A minibinder for a PF11148 family protein from Peptoniphilus

A phenylalanine sits on a strand of this target, a PF11148 family protein from Peptoniphilus, with more aromatic side chains on a neighboring helix and loop. The starting design is a 93-residue minibinder that covers this patch. All structures and binding outcomes here come from computer prediction, not from measurement.

Target sequence: MITKRSVRFRLKDETAKVFSVTFDNPKEDIKQADIAAFNSFVMENDIFRPYGAKVASLVGAELVTVTRTDIK

Starting binder sequence: ESLVDKLKKTYKRFISDSELSEEIKEEAREALEYIEKAEKKDGEKLSEREALMLQVEAIDLYARSRGAQFVYPGKKGISVESSKNFIKSKLNQ

Modelled complex:
């Protein structure tokens, strides 16, 4: 049984430092369009700079799931 | 363009988005009101900690607009929850 789902976005800033943003409980049918929308939000608003430099690109995104099964 | 100006623009976009829930829009209004009060009090000065909390809140509002929640691991006691509580508490003073 899946008990937790999250999406982890990996971003790279203009100094080539990589960092992650994680959203819990993403919608069930997450698609590339959703990844692109997040990327656009970050790039257009430019309000999140963990290392001081502007975000340059989205490196990747992954769905992370946790499944738990009772052992009888 | 200053970080304060960018934050104001981001929150204004949330407020004007008719497809967002009233809860999200109200939280964006509270954040914008806080920024505007800080500008009047000290000529736009937000501390580094205040600016970070407003950044965290904005990303969480975006995540919630997509049905998700931002997980900010926290540095020096800043979290999504503490950022929200800080903004609300300052508006009530």
């Amino acid at each position: 049984m899946i008990t937790k789902r999250s999406v982890r976005f990996r971003l790279k800033d203009e100094t080539a430092k990589v960092f992650s943003v994680t959203f819990d409980n993403p919608k069930e049918d997450i698609k590339q369009a959703d990844i692109a929308a997040f990327n656009s939000f970050v790039m257009e608003n430019d309000i999140f700079r963990p290392y001081g430099a502007k975000v340059a690109s989205l490196v990747g995104a992954e769905l992370v799931t946790v499944t738990r099964t009772d052992i009888k | 363009e200053s970080l304060v100006d960018k934050l104001k623009k981001t929150y204004k976009r949330f407020i004007s988005d008719s497809e967002l829930s009233e809860e999200i829009k109200e939280e964006a209004r509270e954040a914008l009101e806080y920024i505007e009060k800080a500008e009047k009090k000290d000529g736009e000065k937000l501390s580094e900690r205040e600016a970070l909390m407003l950044q965290v809140e904005a990303i969480d509002l975006y995540a919630r607009s997509r049905g998700a929640q931002f997980v900010y691991p926290g540095k020096k006691g800043i979290s999504v929850e503490s950022s929200k509580n800080f903004i609300k508490s300052k508006l009530n003073q």

That phenylalanine is the target's Phe23, and the binder's first strand pairs with the backbone on either side of it. The binder's helix 3 lies against Phe23, Phe38, Phe41 and Phe48, while its helix 1 meets Phe41 and the stretch from Asn45 to Ile47. Mutations are always in the binder. Each variant is built on and compared with the template, the best design so far.

The first variant carries F14W and F70Y. Phe14, in helix 1, rests on the target's Phe41, and Phe70, in the strand, on its Val21 and Phe23. The variant scores below the template. Both new rings keep their partners, but the binder's Thr10 leaves Phe41 and its Tyr62 loses hydrogen bonds to the target's helix backbone. The added bulk may disturb the fit nearby.

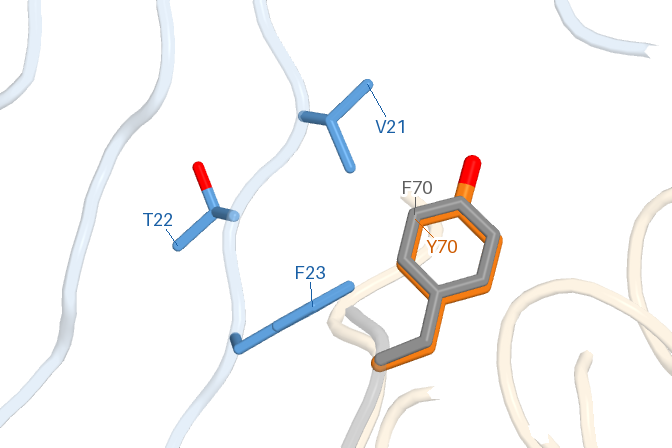
F70Y beside the target's Val21, Thr22 and Phe23, with the old side chain in gray, the new one in orange and target residues in blue. Only one of the repeated predictions is pictured each time, with dashes for its possible hydrogen bonds; the description keeps to bonds found in a majority of the models.

L7H and Q55K replace residues in helices 1 and 3 that both touch the target's Ile47. Predicted binding is far weaker. The model cannot place this binder with confidence, so there are no new contacts to read. A polar ring and a positive charge together may be too much beside a hydrophobic side chain.

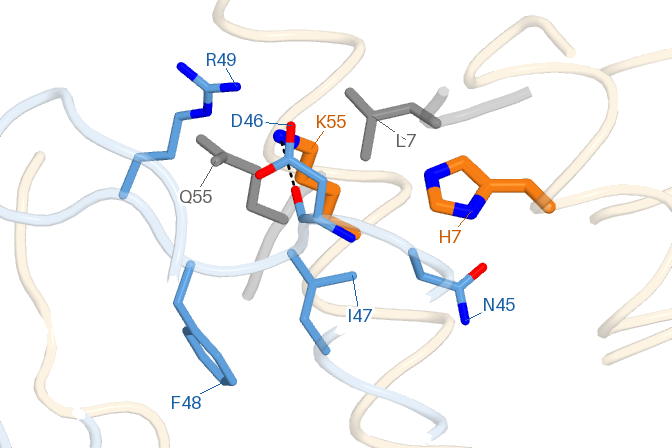
Q55K and L7H with the target's Asn45 through Arg49.

Next come T10V and I59M. Thr10, in helix 1, lies against the target's Phe41, Asn45 and Ile47 and hydrogen bonds to Asn45. Ile59, in helix 3, touches its Phe23 and Phe48. This variant scores above the template and replaces it. Val10 gives up the hydrogen bond but keeps the packing, while Met59 leaves Phe23 and reaches Phe38, Phe41, Ile47 and Phe48. The binder's Leu52 now meets Pro50, and its Gln55 bonds to the backbone of Arg49. A methyl in place of a hydroxyl and a flexible chain among the rings plausibly suit this greasy surface, though their shares of the gain cannot be separated.

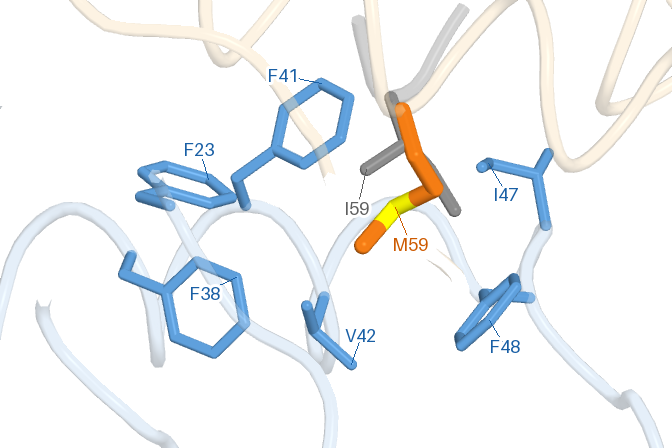
I59M among the target's Phe23, Phe38, Phe41, Val42, Ile47 and Phe48.

Y72D and K75F alter the loop after the binder's strand, where Tyr72 covers the target's Phe48 and Pro50 and Lys75 leans on its Tyr51. Predicted binding is essentially unchanged, and the template stays. Asp72 finds no lasting partner, while Phe75 spreads over Phe19, Phe48, Pro50 and Tyr51. One ring may be standing in for the other.

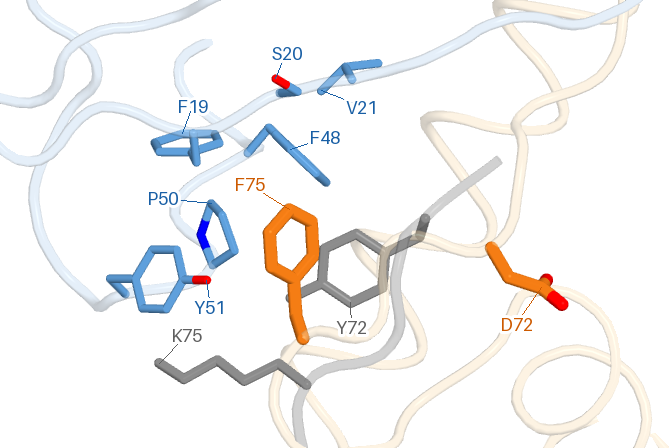
K75F and Y72D near the target's Phe19, Val21, Phe48, Pro50 and Tyr51.

R13P is paired with F70M. In the template, Arg13 of helix 1 hydrogen bonds to the target's Asn45, and Phe70 touches its Val21, Phe23 and Phe48. The pair scores lower. Pro13 makes no stable contact, Met70 misses Phe48, and the binder's Phe14 comes away from Phe41. Proline lacks the backbone NH that a helix needs, so it may distort helix 1 as well as removing the bond.

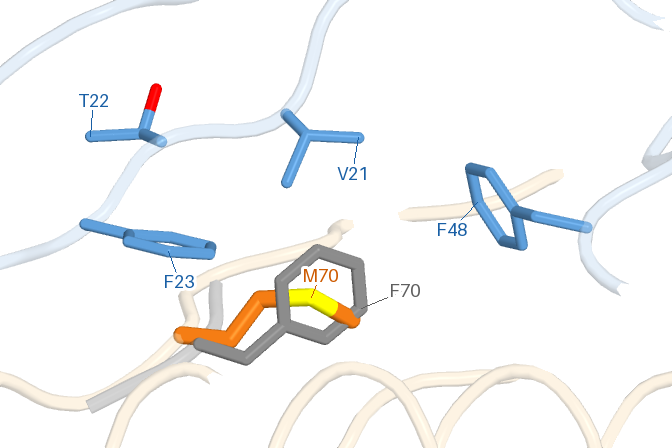
F70M with the target's Val21, Thr22, Phe23 and Phe48.

V10E changes the residue lying on the target's Phe41, Asn45 and Ile47, and L52V shortens the helix 3 residue on its Pro50. Predicted binding weakens. Glu10 hydrogen bonds to Asn45 and still touches Phe41 and Ile47, but Val52 falls short of the target, and the binder's Phe14 and Met59 both lose Phe41. The regained hydrogen bond probably cannot pay for a charge on a hydrophobic patch together with the lost packing.

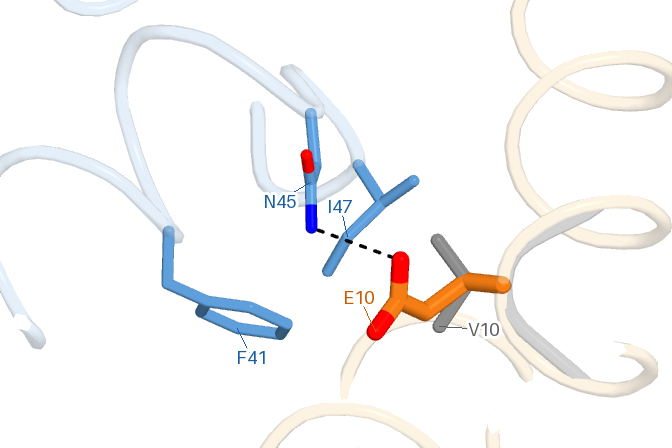
V10E beside the target's Phe41, Asn45 and Ile47.

F70L and V71R both fall in the strand. Phe70 faces the target's Val21, Phe23 and Phe48, while Val71 pairs with the backbone of Thr22 and touches Thr22 and Asp24. The variant scores level with the template. Leu70 keeps Val21 and Phe23, and Arg71 keeps the pairing and adds a salt bridge to Asp24. Such a bridge, likely exposed to water, may be worth little, or may just offset the lost Phe48 contact.

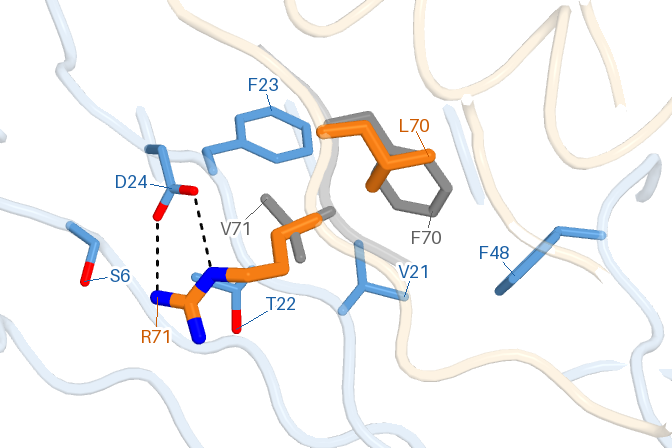
V71R and F70L along the target's Val21 through Asp24, with its Phe48 also shown.

A68F and K75I are loop mutations, at an alanine touching the target's Phe23 and the lysine on its Tyr51. There is no appreciable change in predicted binding. Phe68 extends to Asp24, Asn25, Ile30, Asp34 and Phe38, and Ile75 adds Phe19 and Pro50. The contacts do not explain why so much added packing brings no gain.

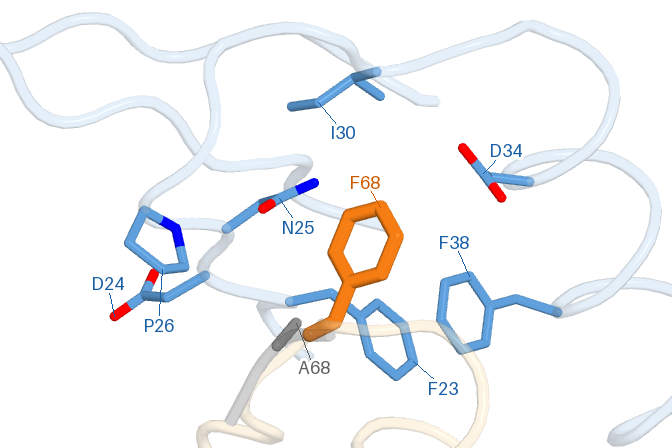
A68F among the target's Phe23, Asp24, Asn25, Ile30, Asp34 and Phe38.

V10A and R13P act on helix 1, at the valine on the target's Phe41, Asn45 and Ile47 and the arginine bonded to Asn45. The variant scores far below the template. Ala10 no longer reaches Phe41, Pro13 has no partner, and the binder's Leu3 loses Ile47 while its Leu52 and Tyr72 lose Pro50. The drop exceeds that of the earlier proline variant, which suggests that bulk at position 10 matters, although the accompanying mutations differ.

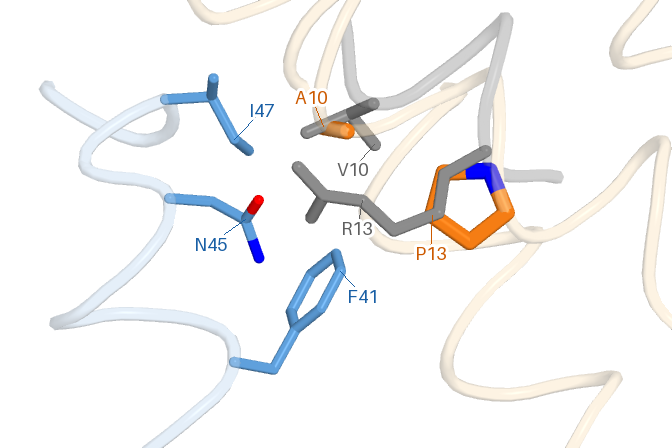
V10A and R13P with the target's Phe41, Asn45 and Ile47.

Y62F removes the hydroxyl from a helix 3 ring that sits among the target's Phe23, Phe38 and Phe41 and bonds to the backbone of Ala37. With it comes V71Y, at the valine on Thr22 and Asp24. Predicted binding holds steady. Phe62 keeps its aromatic neighbors and packs against Ala37, while Tyr71 keeps Thr22 but not Asp24. The ring at 62 seems to matter more than its hydroxyl.

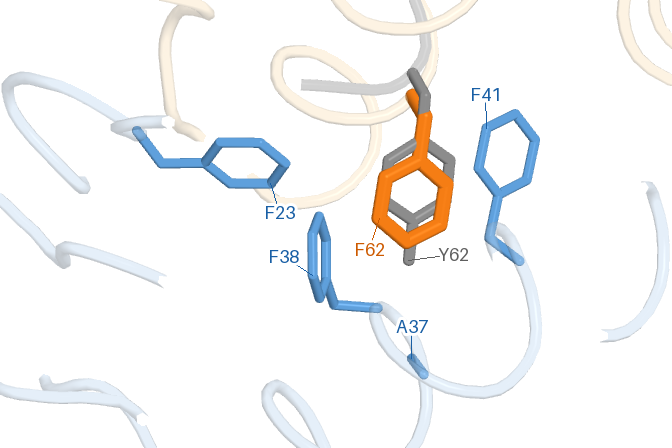
Y62F with the target's Phe23, Ala37, Phe38 and Phe41.

Q69H and V71E change the strand residues that pair with the backbone of the target's Asp24 and Thr22, respectively. The variant scores about the same. Both backbone bonds survive, though Glu71 no longer touches Asp24. Pairing uses main-chain atoms, which probably explains the tolerance.

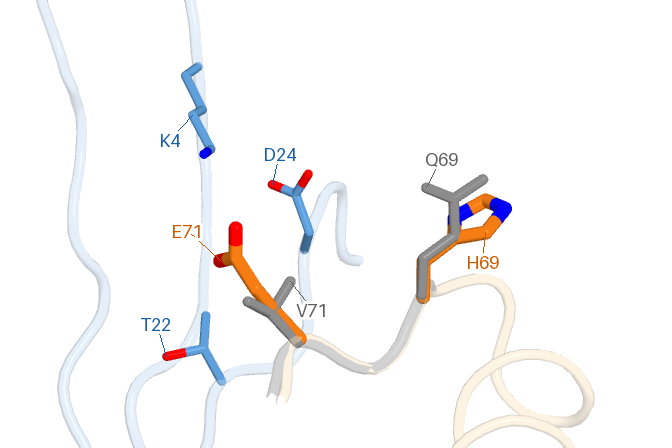
V71E and Q69H opposite the target's Thr22 and Asp24.

V71Y returns with K75R, replacing the valine on the target's Thr22 and Asp24 and the lysine on its Tyr51. Predicted binding is neither stronger nor weaker. Tyr71 again holds Thr22, and Arg75 stays on Tyr51 and bonds to the backbone of Pro50. A long, basic side chain replaces a similar one, so little may really change there.

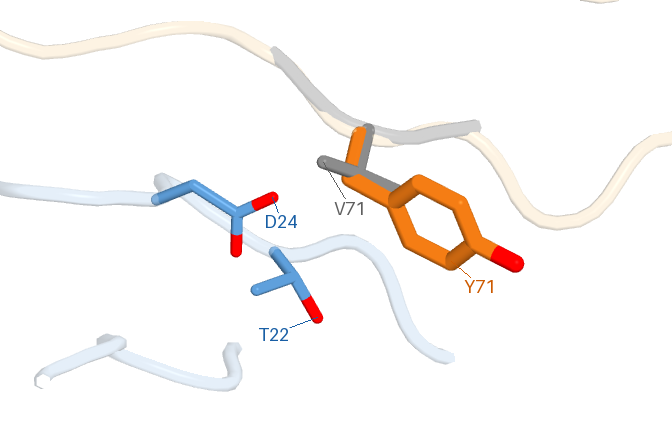
V71Y beside the target's Thr22 and Asp24.

L7H is now combined with F70L. Leu7 touches the target's Ile47, and Phe70 its Val21, Phe23 and Phe48. The score is on a par with the template's. His7 stays on Ile47 and Leu70 keeps only Phe23, while the binder's Met59 picks up Val21 and Phe23, perhaps compensating. Histidine is tolerated here, so the earlier large drop points toward Q55K or that combination, though the template has changed since.

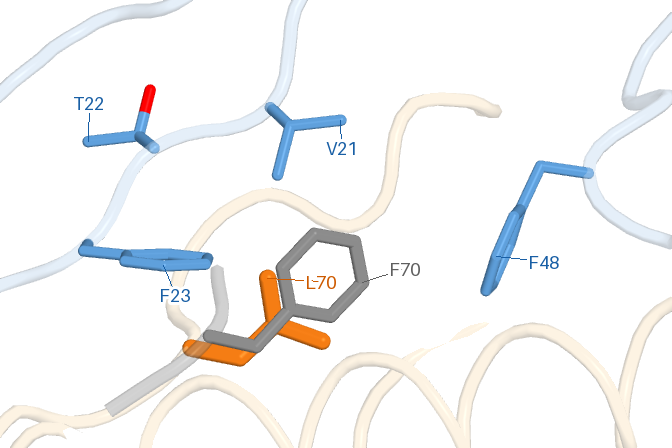
F70L with the target's Val21, Thr22, Phe23 and Phe48.

R66Q and Q69D follow. Arg66, in helix 3, forms a salt bridge with the target's Asp34 but also lies close to its positively charged Lys27. Gln69 pairs with the backbone of Asp24. Predicted binding is stronger, and this variant becomes the template. Gln66 has no regular contact with the target, and Asp69 keeps the pairing. Relief of repulsion from Lys27 may outweigh the lost salt bridge, and both mutations make the binder more negative near that lysine. Neither is tested alone.

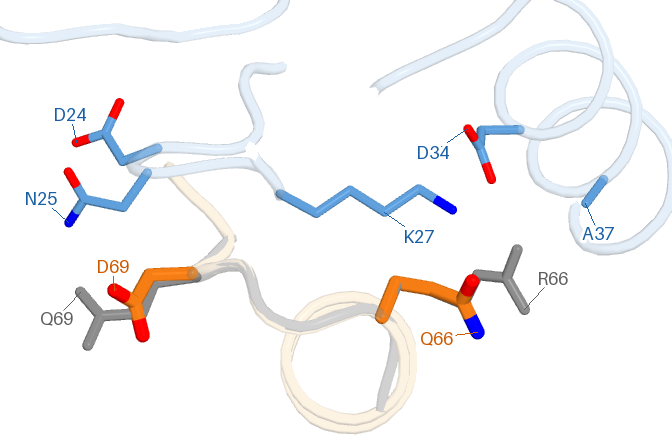
Q69D and R66Q near the target's Asp24, Asn25, Lys27, Asp34 and Ala37.

L7F enlarges the leucine on the target's Ile47, and K76G trims a loop lysine that has no consistent target contact. The result scores below the new template. Phe7 stays on Ile47 and Gly76 gains no partner, while the binder's Leu3, Val10 and Leu52 lose Ile47, Phe41 and Pro50, respectively. The ring may crowd its neighbors, or glycine may loosen the loop.

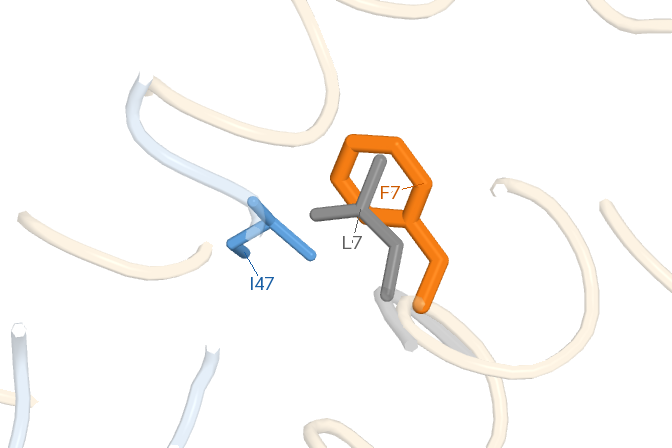
L7F against the target's Ile47.

L7F, again at the Ile47 contact, is then tried with K75F. In this template Lys75 rests on the target's Tyr51 and bonds to the backbone of Pro50. Predicted binding stays about where it was, and neither mutation is kept. Phe75 moves onto Phe19, Val21 and Phe48, and Phe7 keeps Ile47. The binder's Leu3 and Val10 lose the same contacts as before, so either K76G caused the previous drop or Phe75 offsets a cost of Phe7.

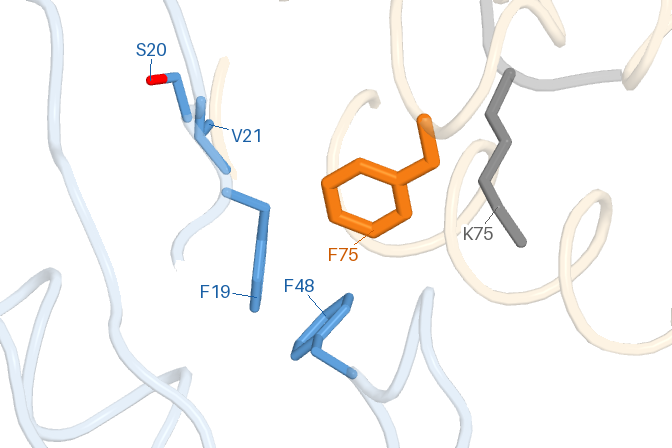
K75F, with the old binder laid onto the new pose, near the target's Phe19, Ser20, Val21 and Phe48.

L3M changes a helix 1 leucine on the target's Ile47, and F70S removes the ring from its Val21, Phe23 and Phe48. The variant scores much like the template. Met3 adds a contact with Arg49. Ser70 forms a backbone bond with Asp24 while the binder's Val71 lets go of Thr22, suggesting that the strand slips and pairs anew. The binder's Met59 reaches Val21 and may partly replace the ring.

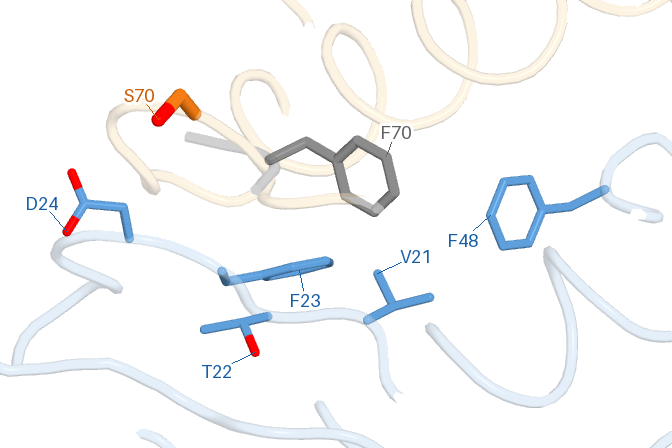
F70S with the target's Val21 through Asp24 and Phe48.

The best design overall carries T10V, I59M, R66Q and Q69D. It scores far above the starting design, and its interface is predicted with confidence.

Final binder sequence: ESLVDKLKKVYKRFISDSELSEEIKEEAREALEYIEKAEKKDGEKLSEREALMLQVEAMDLYARSQGADFVYPGKKGISVESSKNFIKSKLNQ

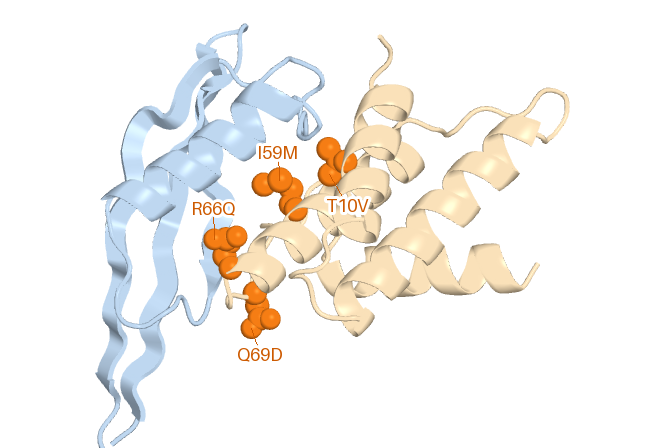
The final complex, with the target in pale blue, the binder in pale orange and the side chains that differ from the start as orange spheres.

The predictions favor a binder that covers the target's Phe23, Phe38, Phe41, Ile47 and Phe48 with well-fitted hydrophobic side chains. That means valine at binder position 10, methionine at 59 and an aromatic ring at 62, with or without a hydroxyl. Around them, the best design keeps Phe14 on the target's Phe41, Arg13 bonded to its Asn45, Leu52 on its Pro50 and Gln55 against its Ile47 loop. Backbone pairing with the target's Thr22 and Asp24 accepts varied side chains at binder positions 69 and 71, and the favored combination near its Lys27 is neutral Gln66 with acidic Asp69. Position 70 can do without its ring, and extra packing from 68 or 75 brings no clear predicted gain.

The predictions disfavor proline at binder position 13, alanine or glutamate at 10, a shorter residue at 52, lysine at 55, larger rings at 14 and 70 together, and possibly glycine at 76. Each of these cautions rests on paired mutations, so the blame for any single one remains an inference.